Nanobody variants against a GNAT superfamily N-acetyltransferase from Armatimonas

Target sequence: MFTIKETSADSLLALRWRVLRPGRPESTTHFPGDDLPTTRHFAALDQKGEVIGCASVLEADSRLQLRGMATAPEWQGKGVGRAVLEAVHQYASHRALPLWCNARVSAVGFYEKNGWQVEGDRFEVPDVGPHYKMHYVTGRLPGPESPRLMPPTTKRPEAA

Starting nanobody, numbered sequentially along the chain: QLQLVESGGGLVQAGGSLRLSCTASGFGKSMGWFRQGPGKEREFVASIIGLRGLIYYADSVKGRFTISRDNAKNTLYLQMNSLKSEDTAVYYCAASSEYIVGIEKFYDYWGKGTRVTVSS

The two are predicted to dock like this:
Amino acid sequence: MFTIKETSADSLLALRWRVLRPGRPESTTHFPGDDLPTTRHFAALDQKGEVIGCASVLEADSRLQLRGMATAPEWQGKGVGRAVLEAVHQYASHRALPLWCNARVSAVGFYEKNGWQVEGDRFEVPDVGPHYKMHYVTGRLPGPESPRLMPPTTKRPEAA
Amino acid sequence: QLQLVESGGGLVQAGGSLRLSCTASGFGKSMGWFRQGPGKEREFVASIIGLRGLIYYADSVKGRFTISRDNAKNTLYLQMNSLKSEDTAVYYCAASSEYIVGIEKFYDYWGKGTRVTVSS
Repeated sequence: MFTIKETSADSLLALRWRVLRPGRPESTTHFPGDDLPTTRHFAALDQKGEVIGCASVLEADSRLQLRGMATAPEWQGKGVGRAVLEAVHQYASHRALPLWCNARVSAVGFYEKNGWQVEGDRFEVPDVGPHYKMHYVTGRLPGPESPRLMPPTTKRPEAA
Repeated sequence: QLQLVESGGGLVQAGGSLRLSCTASGFGKSMGWFRQGPGKEREFVASIIGLRGLIYYADSVKGRFTISRDNAKNTLYLQMNSLKSEDTAVYYCAASSEYIVGIEKFYDYWGKGTRVTVSS
């Protein structure tokens, strides 16, 4: 049981450190642009208010960049990451801006299942590993003229 | 502002099936089913959230219950199969304006409930 809320960058640092920067200096948990007024931060919180999932969205060049996506290990496979991503997709739909990320190769399958496509060639991020640039396919978001939830039409939701 | 009306409750034998409906005046970001058994606290059963309809179940009902929705009819469903006596409860439809999975206090809108009785 969890909820998704917007929050500050400071609330995410512990989870970023644990999942994204294990064994590294704490300063590496601060990402460039975290404090910009246009940057948005999303957290999944458990019943006790502990941060168990997170993502951040940076606005630049009329595009939205998703980064810092993490789920606490004890909550993996429980749909926390998908719920955080759904909140990000709704925000991107509200803004009517393209949404993209640099995805670890190990996470490409997660993003593809959630409406993203690989863009371009694999590249290496030092000390992190191989990545692909990916973008969210806009045909999977409601358009600006569609204020309602998508109809449950041609595909069934998977059971959790 | 949301109005939620449950229907489809009744008496059913153990091992049987029942389908609950919740007619809503509109959907929140999160829709869900809760239940309250005799002498028990109200507990989460299932939810469906967001535009893509992400689905979550309580462990006690996984594989037996199916939540779904019909956006054209503003109707939420709970298909209950392989019913057990422990499933006897008043079932409530609930909605939230936020992305919530199962934390009761964050659901702002509630139906009056529909009673399900599972006899052995």

All structures and binding effects here are model predictions, so experiments might show something different.

1. Binder L51, in the CDR2 loop, rests against target Q90, P142 and L149, and its backbone hydrogen-bonds to E86. How does L to R at position 51 fare? Prediction: The candidate scores far below the starting design, which remains the current lead. No reliable binding arrangement emerges. In this version of the binder, leucine's nonpolar packing may be hard to spare.

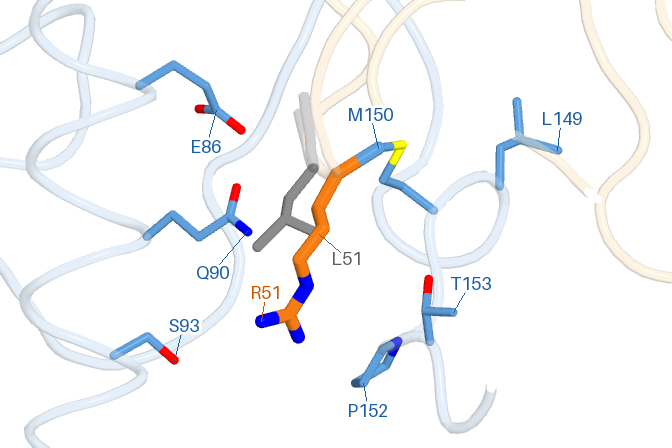
L to R at position 51, with the old side chain gray, the new one orange and target residues, including E86, Q90 and L149, blue. The close-ups each come from a single predicted structure, whose polar contacts are dashed; a bond that most other predictions lack is treated as absent in the text.

2. Binder G102, in CDR3, only grazes target M1. What follows from G to W at position 102? Prediction: This mutation scores far below the current lead, and the binder cannot be placed with confidence. The loop may need glycine's small size or unusual backbone freedom.

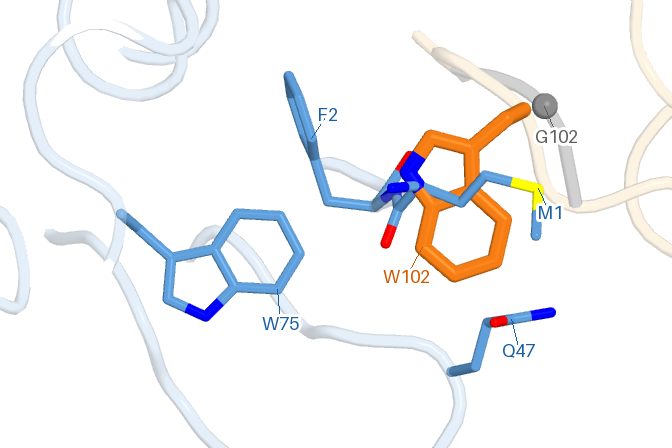
G to W at position 102, overlaid on the lead's pose near target M1, F2 and Q47.

3. Binder R52, in CDR2, forms a salt bridge and a backbone hydrogen bond with target E86, hydrogen-bonds to N114 and lies against both. What does Y do in its place, as R to Y at position 52? Prediction: The candidate scores far below the current lead, with no dependable fit. Tyrosine is uncharged, so losing the salt bridge is a likely cause.

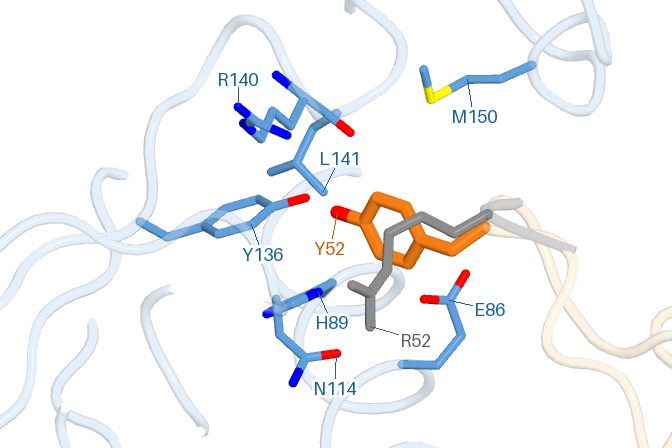
R to Y at position 52, overlaid on the lead's pose near target E86, H89 and N114.

4. Binder Y56 lies against target F2 and G79 and hydrogen-bonds to the G79 backbone. Binder V101 also touches F2, pairing with its backbone. What happens with Y to P at position 56 and V to L at position 101? Prediction: Together they score far below the current lead, leaving the placement uncertain. Proline lacks the aromatic ring and hydroxyl, and leucine favors an extended backbone less than valine does, so either could be responsible.

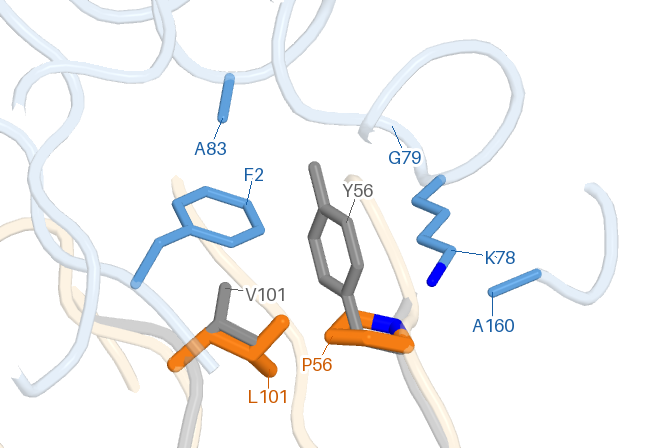
Y to P at position 56 and V to L at position 101, overlaid on the lead's pose near target F2 and G79.

5. Binder R52 engages target E86 and N114, both in helices. How does R to P at position 52 compare? Prediction: Proline scores far below the current lead and yields no convincing complex. It has neither a positive charge nor a backbone NH, which probably leaves it little to offer E86.

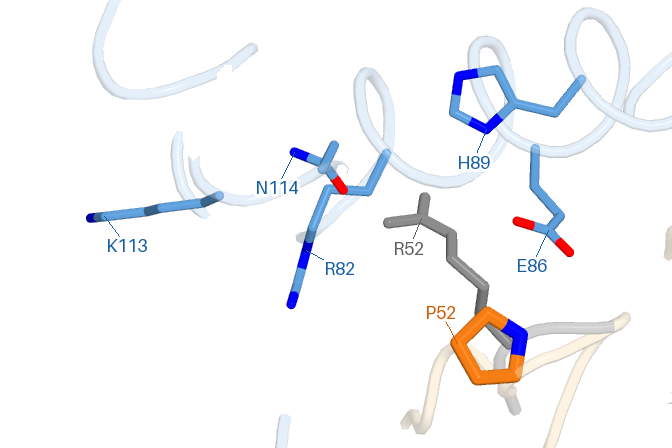
R to P at position 52, overlaid on the lead's pose near target E86 and N114.

6. Binder F27, in CDR1, makes only glancing contact with target L149. What is the effect of F to M at position 27? Prediction: The candidate scores below the current lead, and its docking is uncertain. So slight a contact does not explain this, though the ring may help shape the binder's own loop.

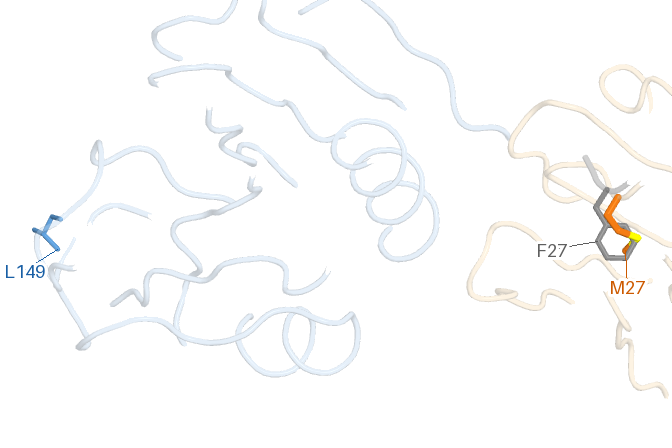
F to M at position 27, beside target L149.

7. Binder L51 touches target E86, Q90, P142 and L149, while binder I103 sits against M1, F2, T3 and Q47. What comes of L to I at position 51 with I to L at position 103? Prediction: The pair scores far below the current lead, without a trustworthy binding mode. Both mutations keep size and nonpolar character but move a branch point, suggesting that shape matters at one site or both.

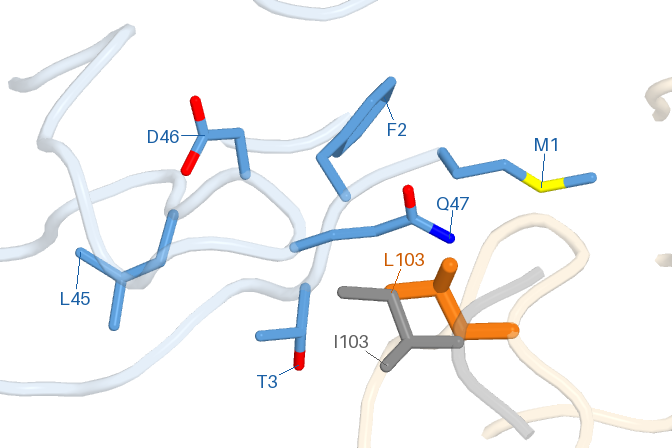
I to L at position 103, near target M1, F2, T3 and Q47.

8. Binder Y99, in CDR3, hydrogen-bonds through its backbone to target strand residues T3 and I4, and nestles against I4 and A87. Where does Y to R at position 99 land? Prediction: It scores far below the current lead, and no clear placement results. The nonpolar patch formed by I4 and A87 probably suits an aromatic ring better than a charge.

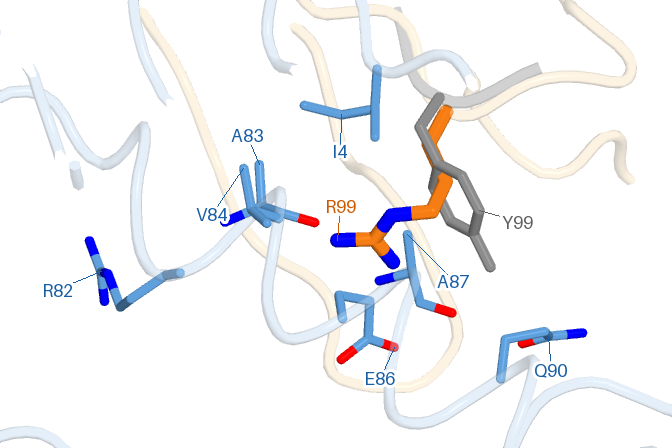
Y to R at position 99, overlaid on the lead's pose near target I4, E86 and A87.

9. Neither binder K29, in CDR1, nor I55, at the edge of CDR2, keeps a lasting contact with the target. How do K to R at position 29 and I to M at position 55 fare together? Prediction: The candidate scores above the current lead and replaces it. R29 lies against target L149 and P152, while M55 stays uninvolved. Elsewhere, binder L2 meets target M150, binder F27 pairs backbones with M150, and binder N71 hydrogen-bonds to the target's E145 backbone. Arginine's broad, flat end may help settle this target loop, although neither mutation is tested alone.

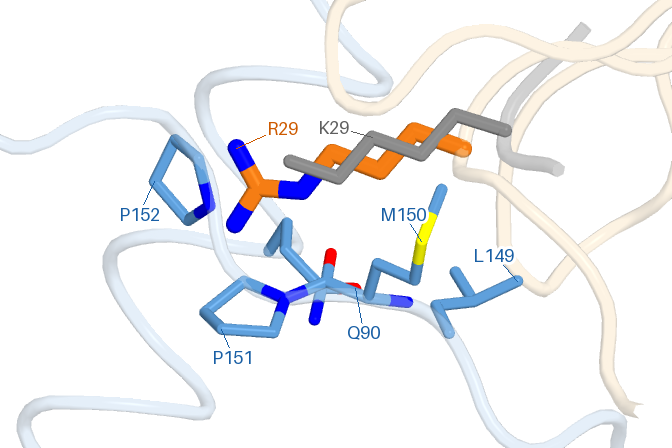
K to R at position 29, near target L149, M150 and P152.

10. In the current lead, binder L51 touches target Q90, P147 and L149, with a backbone hydrogen bond to E86. What does L to R at position 51 do here? Prediction: It scores above the current lead and is carried forward. The binder shifts, and R51 keeps the E86 bond while adding a hydrogen bond to target S93. Binder L2 and F27 lose their contacts with target M150, and F27 also leaves P147. The same mutation does badly in candidate 1, so R29, M55 or both apparently allow an arrangement in which arginine reaches a polar partner on the helix.

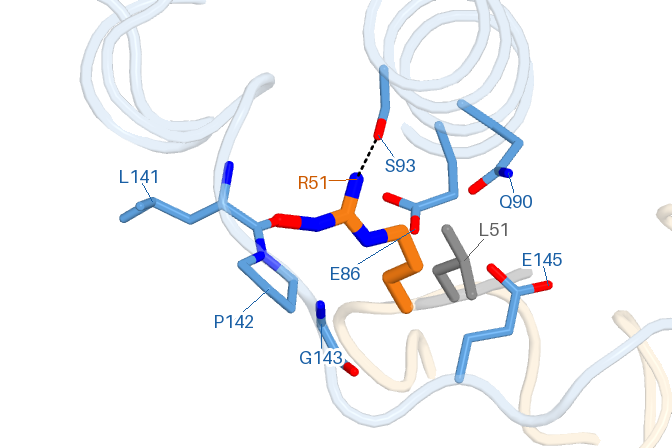
L to R at position 51, near target E86, Q90 and S93.

11. Binder R52 still forms its salt bridge to target E86 and its hydrogen bond to N114. What about R to L at position 52? Prediction: Leucine scores far below the current lead, with no reliable docking. Its hydrocarbon side chain can make neither interaction, which likely accounts for the drop.

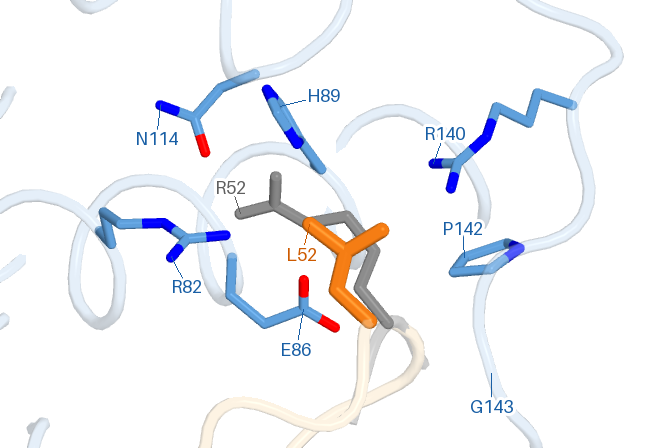
R to L at position 52, near target R82, E86 and N114.

12. In CDR3, binder S97 just brushes target M150, and binder V101 meets F2 through packing and backbone pairing. How do S to K at position 97 and V to I at position 101 compare? Prediction: This combination scores far below the current lead, and the complex is poorly defined. The added charge or the extra bulk beside F2 could be at fault, but their effects cannot be separated.

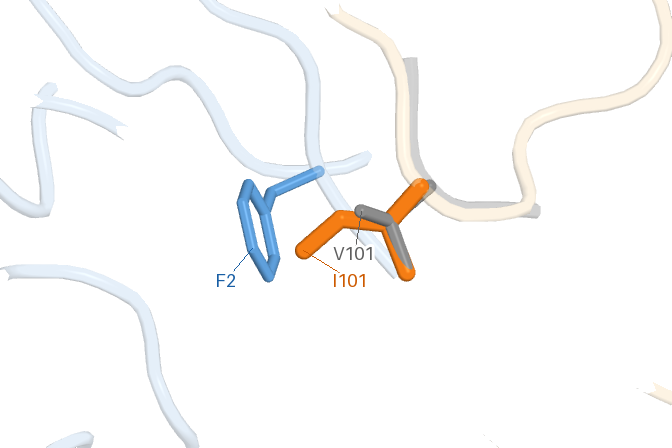
V to I at position 101, overlaid on the lead's pose beside target F2.

13. Binder G50, in CDR2, has only faint contact with target E86. What follows from G to N at position 50? Prediction: The candidate scores far below the current lead and lacks a dependable fit. A side chain here may crowd or reshape the turn that presents binder R51 and R52 to the target helix.

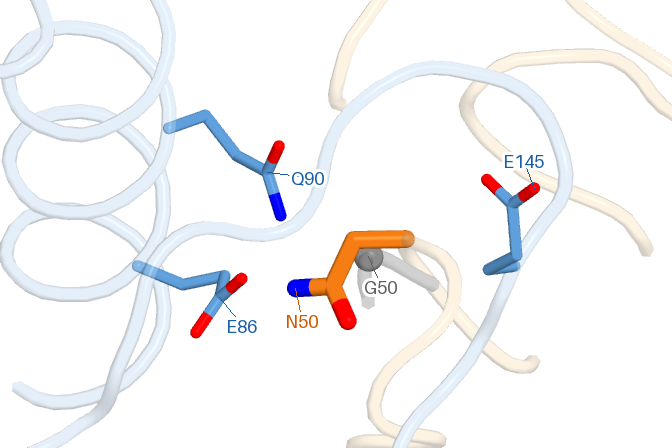
G to N at position 50, near target E86, Q90 and E145.

14. Binder M55 has no regular partner on the target. What is the effect of M to E at position 55? Prediction: It scores about level with the current lead, which keeps M55. Glutamate finds no lasting contact either, suggesting that this side chain matters little to the interface.

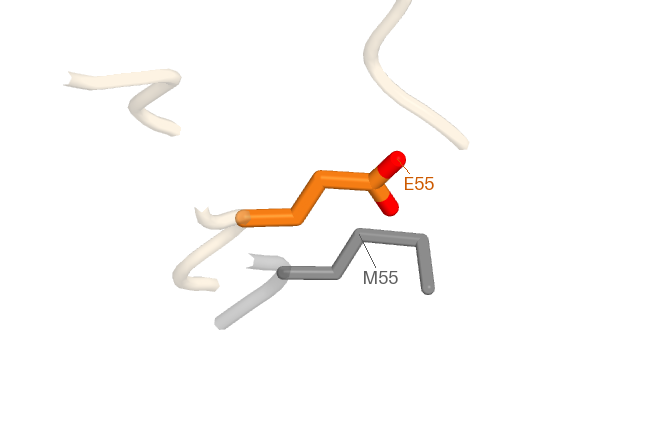
M to E at position 55, with no target residue close enough to draw.

15. Binder G102 remains in marginal contact with target M1. How does G to R at position 102 fare? Prediction: Arginine scores far below the current lead, and the binder's position is unresolved. As with tryptophan, a large side chain probably crowds the site or disfavors the bend that glycine allows.

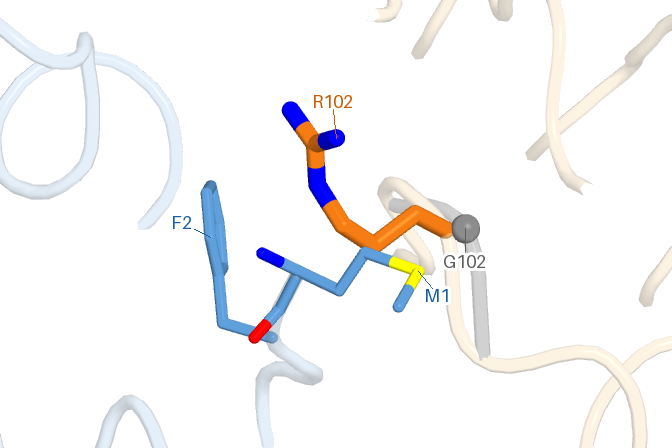
G to R at position 102, overlaid on the lead's pose near target M1 and F2.

16. Binder R52 spans target E86 and N114, pairing its charge with the former. What happens with R to N at position 52? Prediction: The candidate scores below the current lead. The binder moves, and N52 lies against E86, keeping the backbone bond and making another hydrogen bond to it. The salt bridge and the N114 contacts are gone, so a short, neutral amide seems to replace only part of arginine's role.

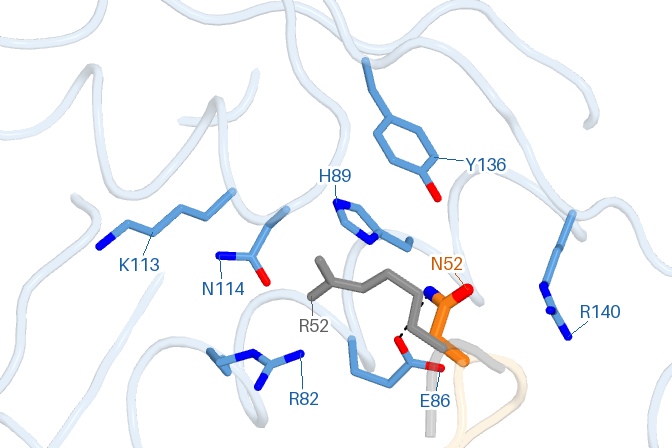
R to N at position 52, near target E86, H89 and N114.

17. Binder I100, in CDR3, rests on T3 in the target's first strand. Where does I to T at position 100 land? Prediction: Threonine scores far above the current lead, and this candidate takes over. T100 still packs against T3 and now hydrogen-bonds to it. The binder repositions, its E98 gains a salt bridge to target K5, and its Y99 loses the backbone bond to T3. Threonine keeps isoleucine's strand-friendly branching and adds a hydroxyl, which probably better matches this polar neighbor.

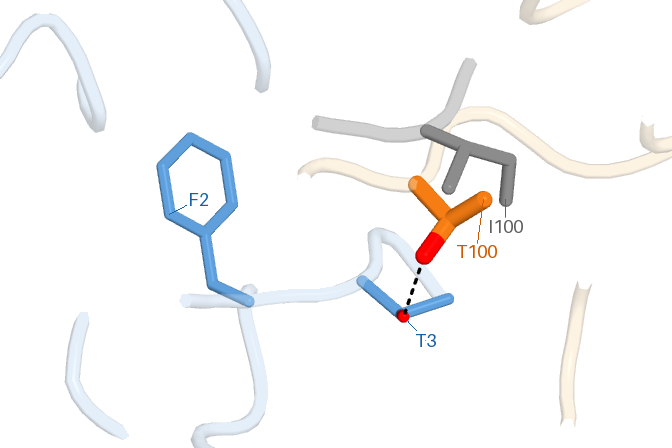
I to T at position 100, near target F2 and T3.

18. Binder G26, in CDR1, makes no persistent contact with the target. What does G to R at position 26 do? Prediction: The candidate scores roughly even with the current lead, so G26 stays. R26 forms no steady contact either, and there appears to be room for it but nothing to gain.

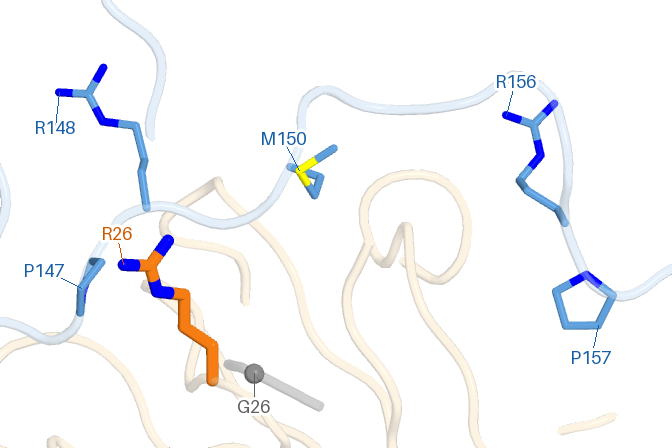
G to R at position 26, near target P147, R148 and M150.

The best design overall is candidate 17, which scores far above the start and has a confidently predicted interface. It carries K to R at position 29, L to R at position 51, I to M at position 55 and I to T at position 100.

Final sequence: QLQLVESGGGLVQAGGSLRLSCTASGFGRSMGWFRQGPGKEREFVASIIGRRGLMYYADSVKGRFTISRDNAKNTLYLQMNSLKSEDTAVYYCAASSEYTVGIEKFYDYWGKGTRVTVSS

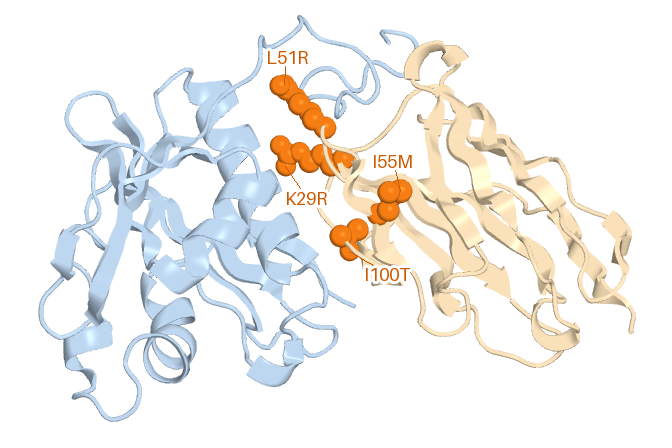
The final complex, with the target pale blue, the binder pale orange and the side chains that differ from the start as orange spheres.

The predictions favor a binder whose CDR3 runs alongside the target's N-terminal residues. Binder Y99 and V101 pair backbones with target I4 and F2, and the aromatic Y99 also covers I4 and A87. A small, branched hydroxyl side chain at position 100 suits target T3, acidic E98 meets target K5, and nonpolar I103 rests on target M1, F2 and Q47. Binder Y56 adds an aromatic ring against target F2 and G79.

On the target's helices, the predictions center on E86. They prefer arginine at binder position 52 to every replacement tried, probably because it reaches both E86 and N114. Arginine at position 51 is favored only in the design carrying R29 and M55, and in the final complex it hydrogen-bonds to target Q90. Phenylalanine is preferred to methionine at binder position 27, whose backbone pairs with target M150 in that complex.

The predictions argue against replacing binder G50 or G102, however slight their contacts, against removing the charge at position 52, and against arginine at position 99. Mutations at positions 56, 101 and 103 also fare poorly, though only pairs are tested. Positions 26 and 55 appear more tolerant.